Redesigning a minibinder against a DUF2730 domain-containing protein

The surface this binder covers runs along two helical stretches of a DUF2730 domain-containing protein from Zoogloeaceae. One alternates hydrophobic side chains with arginines. The other is rich in leucine and isoleucine, broken up by glycines and a few charges. A three-helix minibinder of 94 residues lies against both.

Target sequence: MDPKELQTWLSIINTVVIWAVAIYTWQANRNRVTNERISSLQGSLNARIESIGTDMDRRLDTHADRLSRVEKDLEHAPTHEDLKRLHARIDDLAGGIRGLEGEFKGANHTLQLIHGYLLQGKQ

Starting binder: MSLEELLEIAAEQPDAVEDLLAADEAYDEDDSDEALEEVYERLYEAAVAYRRLAEAMLELLDAEGDPEGDELRETVRELIARADERIEEVERLL

Structure prediction before any mutation:
């Protein structure tokens, strides 16, 4: 093999390797930055959800205490229309908050599953 | 739609729930019809935000089109159905 031809082929191969490494490095860096941002957003969201879930539980406990007091008063005066109306209003509100809490937590769990599904290289 | 866009939509849910919890605390301190109406309005808006998130999940999964995502799509359709039930329940309280 002519030394000049060998040098030319080695130069071509070296150039191809350099560009392959550059493309791979660029793709790896893009993927790392994108994944880091997504993980940061999900971590921040999860922290807010846990805090809010605690607050929702506290509000539900407050409404349960109010319901218990109204139910006790109704045992002593079962025909009191104002207390029956208050009981219905508090029960409806607590039911709405409890339902939403379950739906909120379920949606966030499903969001985590979608995130994991997509990160497993589905694409 | 991207996962980043979905997560940004998801962040609107905690905002809506924080407004709901603030209204609920205000109602606990001022047992008035106006305060209760505010709580129901915040509950309605939180349910709508929940539905919007579930719809965005379905849009993302439909755009992927992968049969391996069918289980997740079914789960998300159930979330949408529950959201519709929640919205109807809250509308009856308004």
């Amino acid at each position: 093999m002519d030394p000049k031809e060998l040098q030319t082929w080695l130069s071509i191969i070296n150039t191809v390797v350099i560009w392959a490494v550059a493309i791979y490095t660029w793709q790896a860096n893009r993927n790392r930055v994108t994944n880091e941002r997504i993980s940061s957003l999900q971590g921040s969201l999860n922290a807010r959800i846990e805090s809010i879930g605690t607050d929702m539980d506290r509000r539900l406990d407050t409404h349960a205490d109010r319901l218990s007091r109204v139910e006790k008063d109704l045992e002593h005066a079962p025909t009191h229309e104002d207390l029956k109306r208050l009981h219905a209003r508090i029960d409806d509100l607590a039911g709405g908050i409890r339902g939403l809490e379950g739906e909120f937590k379920g949606a966030n769990h499903t969001l985590q599953l979608i995130h994991g599904y997509l990160l497993q290289g589905k694409q | 739609m991207s996962l980043e866009e979905l997560l940004e939509i998801a962040a609107e849910q905690p905002d809506a729930v924080e407004d709901l919890l603030a209204a609920d605390e205000a109602y606990d301190e001022d047992d008035s019809d106006e305060a209760l109406e505010e709580v129901y309005e915040r509950l309605y808006e939180a349910a709508v935000a929940y539905r919007r998130l579930a719809e965005a999940m379905l849009e993302l999964l439909d755009a992927e089109g992968d049969p391996e995502g069918d289980e997740l799509r079914e789960t998300v359709r159930e979330l949408i159905a529950r959201a519709d039930e929640r919205i109807e329940e809250v509308e009856r309280l308004l």

All structures here are computed, and every effect on binding is a prediction drawn from how a model rates the interface, not a measurement. Each step adds several binder mutations to the template, meaning the best design so far, and is judged against it.

1. The first step combines D15T, L21F, D31W and L43V. The binder's Asp15 forms a salt bridge with target Arg48, Leu21 rests on target Asp55, Met56 and Arg59, Asp31 grazes target Leu86 and Arg89, and Leu43 covers target Gly96 and Leu100. The set is predicted to be strongly deleterious. No reliable pose emerges, so the lost charge pair and the resized hydrophobic side chains are only suspects.

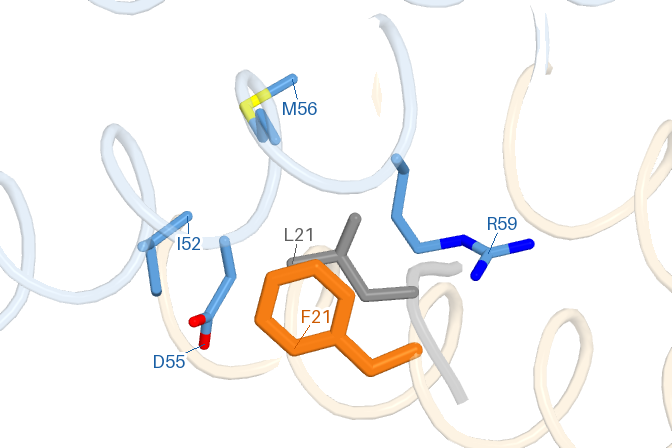
L21F overlaid on the template's pose near target Ile52, Asp55, Met56 and Arg59, with the old side chain gray, the new one orange and target residues blue. These views use one predicted model apiece and draw its polar contacts as dashes; the text counts only contacts that most of the models share.

2. Next come L20Y, L21F and M57F. Besides Leu21, these replace the binder's Leu20, which brushes target Ile97 and Leu100, and Met57, which lies against target Ala107, Thr110, Leu111 and Ile114. This trio is predicted to be very damaging. Again the binder cannot be placed with confidence, perhaps because rigid rings do not fit where smaller, flexible chains did.

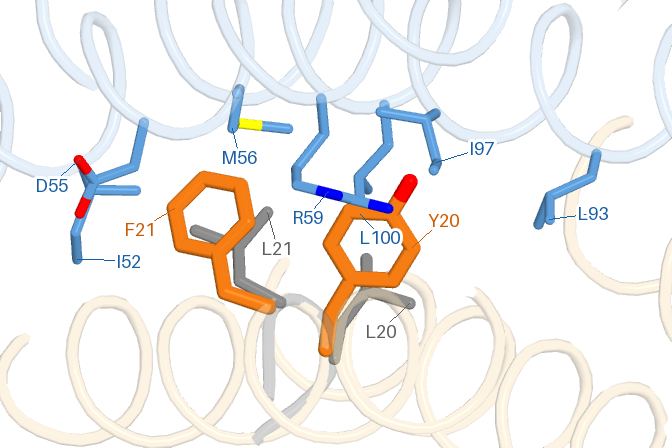
L21F and L20Y overlaid on the template's pose, beside target Met56, Arg59, Ile97 and Leu100.

3. This step tries D24Y, D33E, E68S and R86Y. On the binder, Asp24 pairs with target Arg59 and hydrogen-bonds to target His63, Asp33 pairs with target Arg89, Glu68 skims target Tyr117, and Arg86 forms a salt bridge with target Glu103. The prediction is severely deleterious, with no trustworthy pose. Both tyrosines remove a charge that complements the target, a plausible cause.

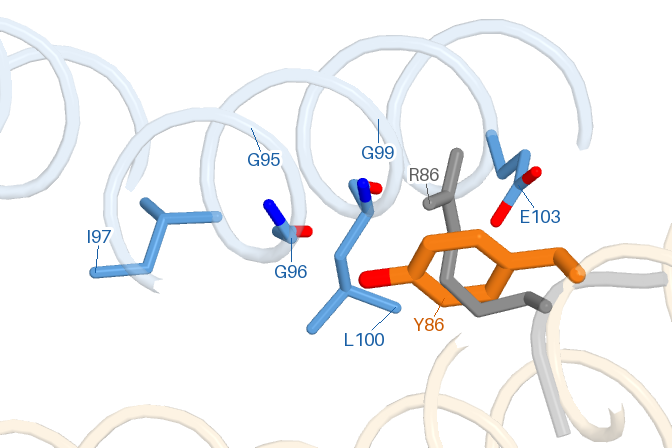
R86Y overlaid on the template's pose, near target Gly99, Leu100 and Glu103.

4. V17Y, L43M and L60V change hydrophobic positions. The binder's Val17 touches target Ile52 and Met56, Leu43 sits on target Gly96 and Leu100, and Leu60 meets target Leu118. Together they are predicted to be strongly beneficial, and all three enter the template. Tyr17 keeps the valine's partners and reaches across to target Leu100 and Phe104, hydrogen-bonding to the Leu100 backbone. Met43 adds target Leu93 and Ile97, while Val60 still meets Leu118. The binder's Asp31 also gains a salt bridge to target Arg89. Tying both target helices together and filling the space beside a glycine probably help, though neither mutation is tested alone.

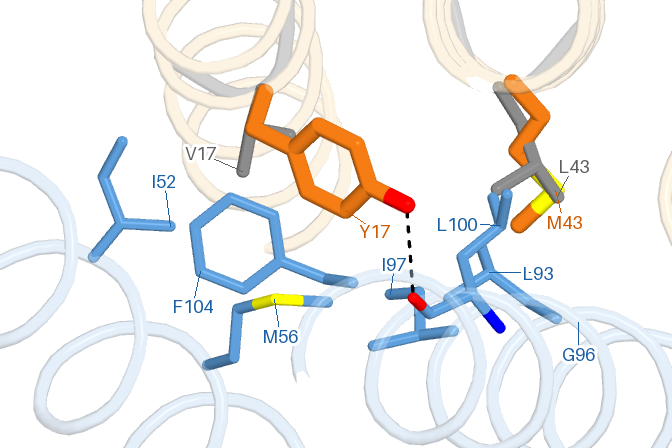
V17Y and L43M among target Ile52, Met56, Leu93, Ile97, Leu100 and Phe104.

5. A10P, E18R and L21M all fall in the binder's first helix. Ala10 lightly touches target Leu45 and Leu111, Glu18 pairs with target Arg48, and Leu21 lies against target Met56 and its neighbors. The result is predicted to be highly damaging, and no convincing pose remains. Proline may kink the helix, and an arginine at 18 would face a like charge.

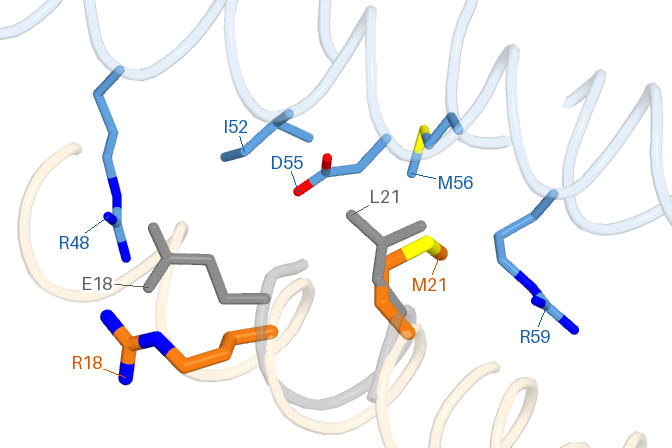
L21M and E18R near target Arg48, Ile52, Asp55, Met56 and Arg59.

6. Now Q13Y, P14L, M43L and R86M go in. The binder's Gln13 touches target Phe104, Pro14 nestles against target Leu45, Arg48 and Ile52, Met43 spans target Leu93 to Leu100, and Arg86 pairs with target Glu103. The combination is predicted to be strongly deleterious. Tyr13 stays on Phe104, and Leu14 adds target Ile49 and Phe104. However, Leu43 lets go of Leu93 and Ile97, and Met86 cannot form the salt bridge. Those losses may outweigh the added packing.

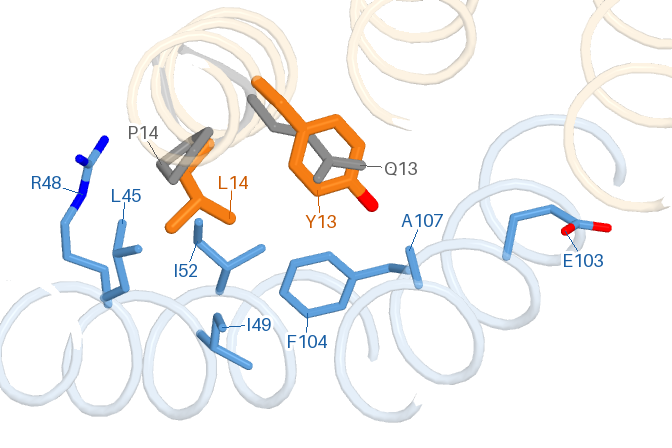
P14L and Q13Y with target Leu45, Arg48, Ile49, Ile52 and Phe104.

7. L6R, A10R and Y50L alter binder Leu6, which rests on target Leu111, Ala10, which grazes the same leucine, and Tyr50, which covers target Glu103 and Ala107. They are predicted to be damaging. Arg6 finds no stable partner, Arg10 leans on Leu111, and Leu50 keeps only Glu103. The binder's Leu3 and Glu4 also lose contacts, suggesting that charges beside this hydrophobic patch loosen the start of the helix.

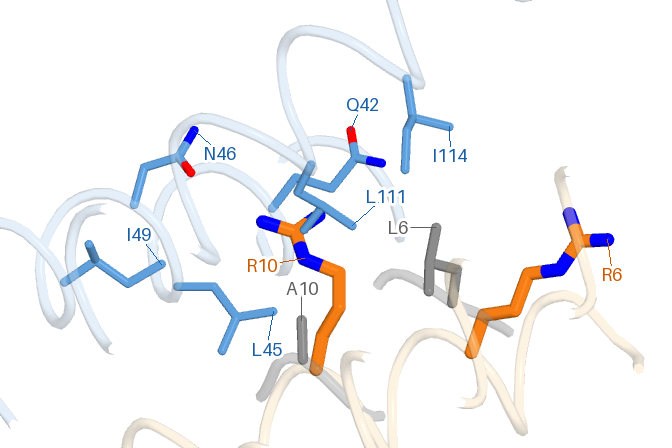
A10R and L6R near target Leu45, Ile49, Leu111 and Ile114.

8. This step makes E4D, E68D and R86P. In the template, Glu4 pairs with target Arg37, Glu68 barely reaches target Tyr117, and Arg86 pairs with target Glu103. A strongly deleterious effect is predicted. The shorter Asp4 touches target Ile38 instead, Asp68 stays peripheral, and Pro86 only brushes target Leu100. The broken salt bridges and a proline within the third helix are likely causes.

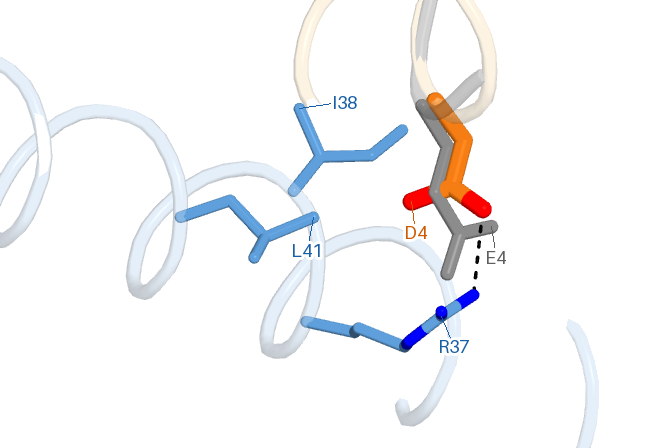
E4D beside target Arg37, Ile38 and Leu41.

9. L20F, D31N and R86E replace binder Leu20, in slight contact with target Leu100, and Asp31 and Arg86, which pair with target Arg89 and Glu103 respectively. The variant is predicted to be deleterious. Phe20 settles against target Ile97 and Leu100, and Asn31 hydrogen-bonds to target Arg66, but both salt bridges vanish. Glu86 now sits close to Glu103, where repulsion probably adds to the cost.

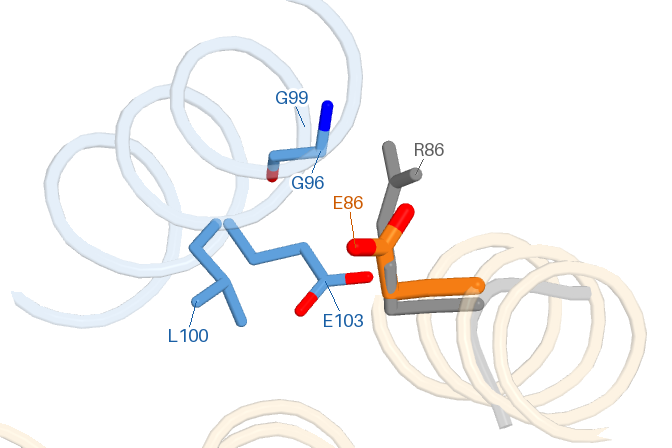
R86E next to target Gly96, Gly99, Leu100 and Glu103.

10. Next are Y50V, E55A, E85R and V90I. The binder's Tyr50 lies on target Glu103 and Ala107, while its Glu55, Glu85 and Val90 make no lasting contact. This set is predicted to be advantageous, and all four join the template. Val50 hardly touches the tyrosine's partners, and the other three remain off the interface. Elsewhere, binder Gln13 gains a hydrogen bond to target Asn108. The mutated residues' contacts do not explain the gain, which may reflect a subtle resettling of the helices.

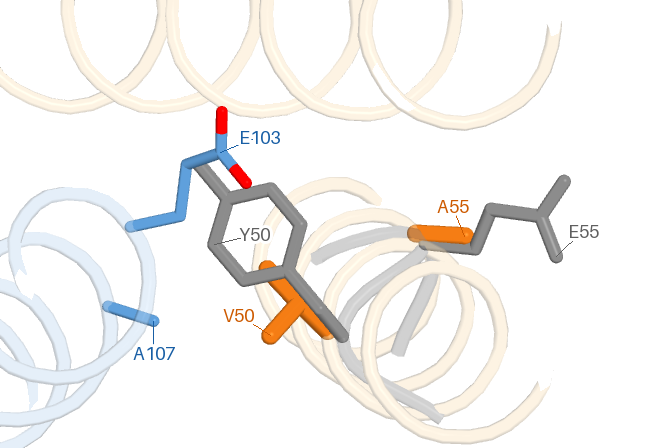
Y50V and E55A, shown with target Glu103 and Ala107.

11. Q13Y, P14V, L72V and R86E follow. The binder's Gln13 contacts target Phe104 and Asn108, Pro14 meets target Leu45, Arg48 and Ile52, Leu72 lies against target Leu113, Ile114 and Tyr117, and Arg86 pairs with target Glu103. The outcome is predicted to be damaging. Tyr13 keeps the Asn108 hydrogen bond and adds one to the Phe104 backbone, and Val14 picks up target Ile49. But Val72 falls short of Tyr117, and Glu86 again faces a like charge, which may cancel those gains.

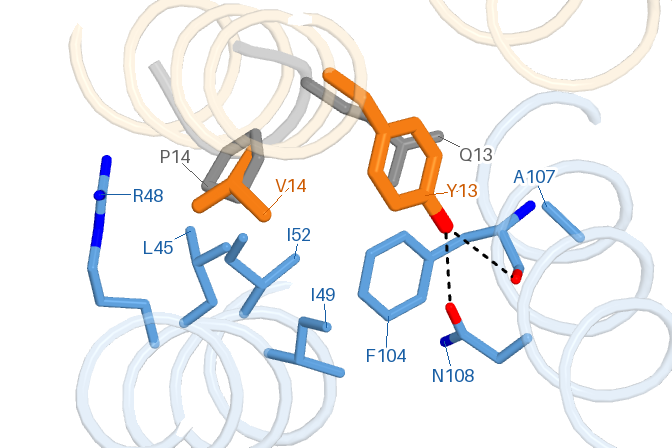
P14V and Q13Y with target Leu45, Ile49, Ile52, Phe104 and Asn108.

12. E4P, L6N and L21F change binder Glu4, paired with target Arg37, Leu6, on target Leu111, and Leu21, on target Ile52, Asp55, Met56 and Arg59. The prediction is heavily deleterious. Pro4 and Asn6 both disengage, and binder Glu8 loses its own bridge to Arg37. Phe21 keeps the leucine's partners, so a loosened helix start is the more visible explanation, though the ring may also contribute.

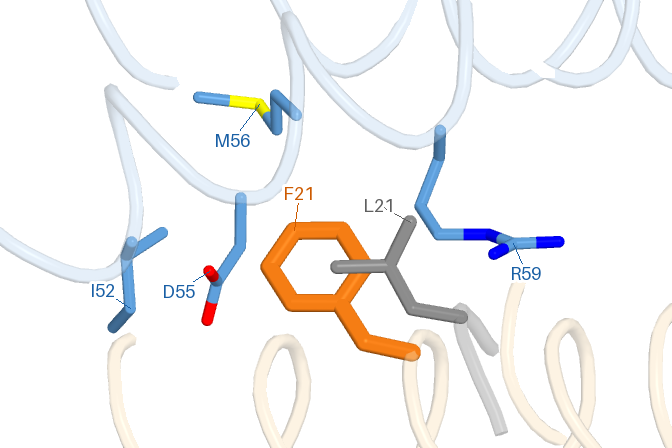
L21F against target Ile52, Asp55, Met56 and Arg59.

13. This step tests E4W, Y17W and E68L. The binder's Glu4 pairs with target Arg37, Tyr17 bridges the target helices and bonds to the backbone of target Leu100, and Glu68 skims target Tyr117. They are predicted to be severely damaging. Trp4 moves to target Leu41, and Leu68 rests on Tyr117. Trp17 retains the tyrosine's packing but not its hydrogen bond, and binder Gln13 loses target Phe104 and Asn108. Extra hydrophobic bulk seems a poor substitute for these polar contacts.

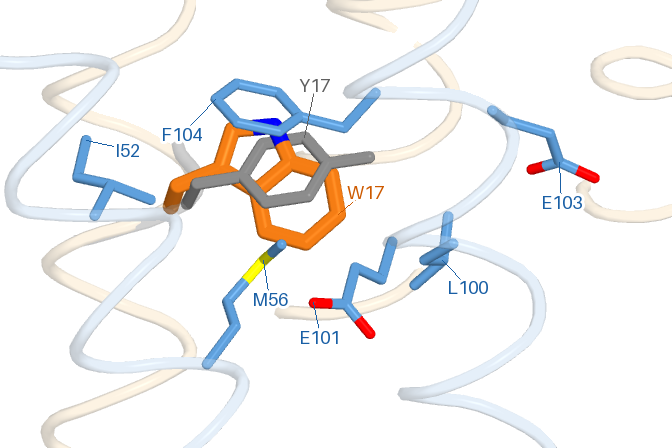
Y17W among target Ile52, Met56, Leu100 and Phe104.

14. L36A, Y40R, E68D and L72F come next. The binder's Leu36 touches target Arg89 and Leu93, Tyr40 touches target Leu93, Glu68 grazes target Tyr117, and Leu72 covers target Leu113, Ile114 and Tyr117. The net effect is predicted to be neutral, and the template is unchanged. Ala36 and Arg40 largely release Leu93, Asp68 remains marginal, and Phe72 keeps all the leucine's partners. These positions may be forgiving, or gains and losses may offset each other.

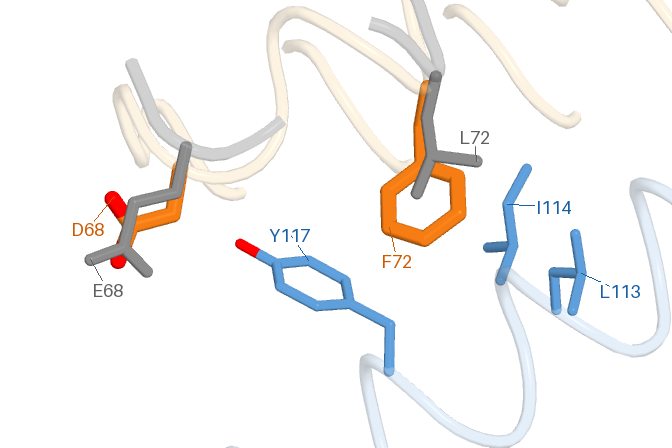
L72F and E68D beside target Leu113, Ile114 and Tyr117.

15. A11E, M43A, L72V and R86E are combined here. On the binder, Ala11 brushes target Leu45 and Arg48, Met43 covers target Leu93, Gly96 and Leu100, Leu72 reaches target Leu113, Ile114 and Tyr117, and Arg86 pairs with target Glu103. The set is predicted to be strongly deleterious. Glu11 makes only glancing contact, Ala43 and Val72 lose the target, and Glu86 turns up against target Trp9, outside the original site. Shrinking two anchors while reversing a charge appears to shift the binding arrangement.

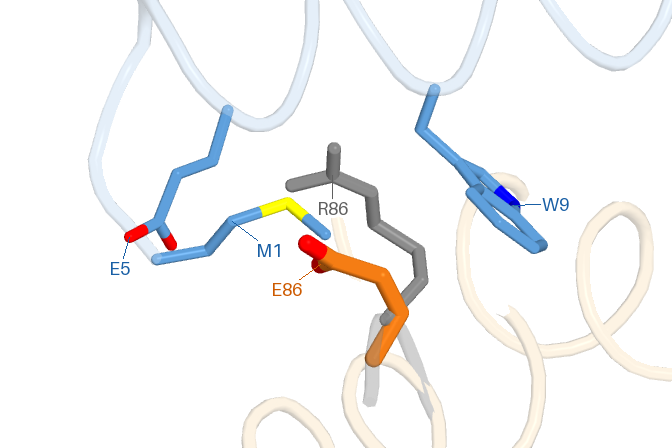
R86E near target Met1, Glu5 and Trp9, with the template overlaid on the new pose.

16. This step introduces L6V, P14K, D28N and L53Y. The binder's Leu6 rests on target Leu111, Pro14 on target Leu45, Arg48 and Ile52, Asp28 pairs with target Arg59 and Arg66, and Leu53 grazes target Ala107 and Asn108. A very damaging effect is predicted. Tyr53 gains packing and a hydrogen bond to Asn108, but Val6 barely reaches Leu111 and Asn28 forms no salt bridges. Lys14 loses Ile52 and brings positive charge beside Arg48, which loses its bridge to binder Asp15. Poorer charge matching is a likely cause.

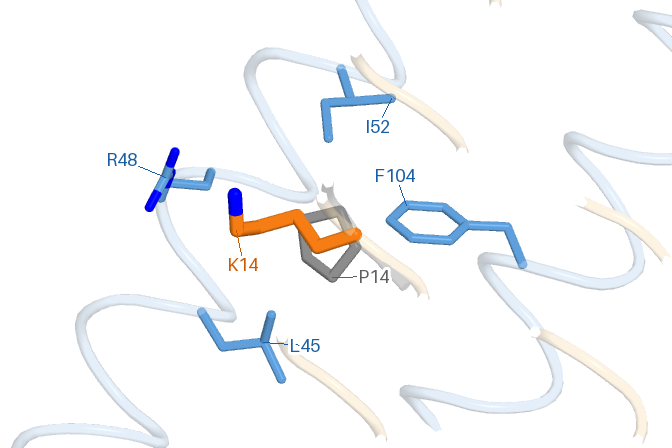
P14K near target Leu45, Arg48, Ile52 and Phe104.

The best design overall is the template from step 10, carrying V17Y, L43M, Y50V, E55A, L60V, E85R and V90I. Its interface is modeled with confidence and is predicted to be much better than the starting one.

Final binder: MSLEELLEIAAEQPDAYEDLLAADEAYDEDDSDEALEEVYERMYEAAVAVRRLAAAMLEVLDAEGDPEGDELRETVRELIARADRRIEEIERLL

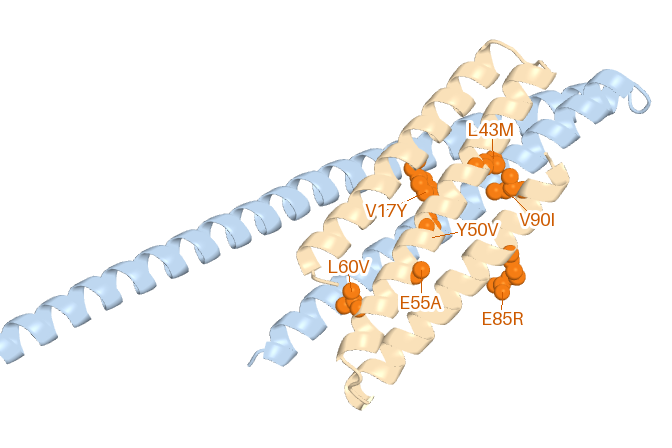
The final complex, with the target pale blue, the binder pale orange and side chains that differ from the start as orange spheres.

What does this target want? Mutations always come in groups, so each preference is an inference. At the center, the predictions favor a binder tyrosine at 17 that spans both target helices and bonds to the Leu100 backbone, and a methionine at 43 lying over target Leu93, Gly96 and Leu100. They favor keeping binder Leu6, Pro14 and Leu21, along with Gln13 facing target Asn108. A large hydrophobic side chain suits position 72, leucine or perhaps phenylalanine, while valines are accommodated at 50 and 60.

Around that core, the predictions favor matched charges: acidic binder residues at 4, 15, 18, 24, 28, 31 and 33 facing the target's arginines, and Arg86 facing target Glu103. Every variant that replaces Arg86 is predicted to fare worse. The changes to avoid are like charges across the interface, new prolines in helices, polar residues at 6, shorter side chains at 43 and 72, and extra bulk bought at the price of a salt bridge or hydrogen bond.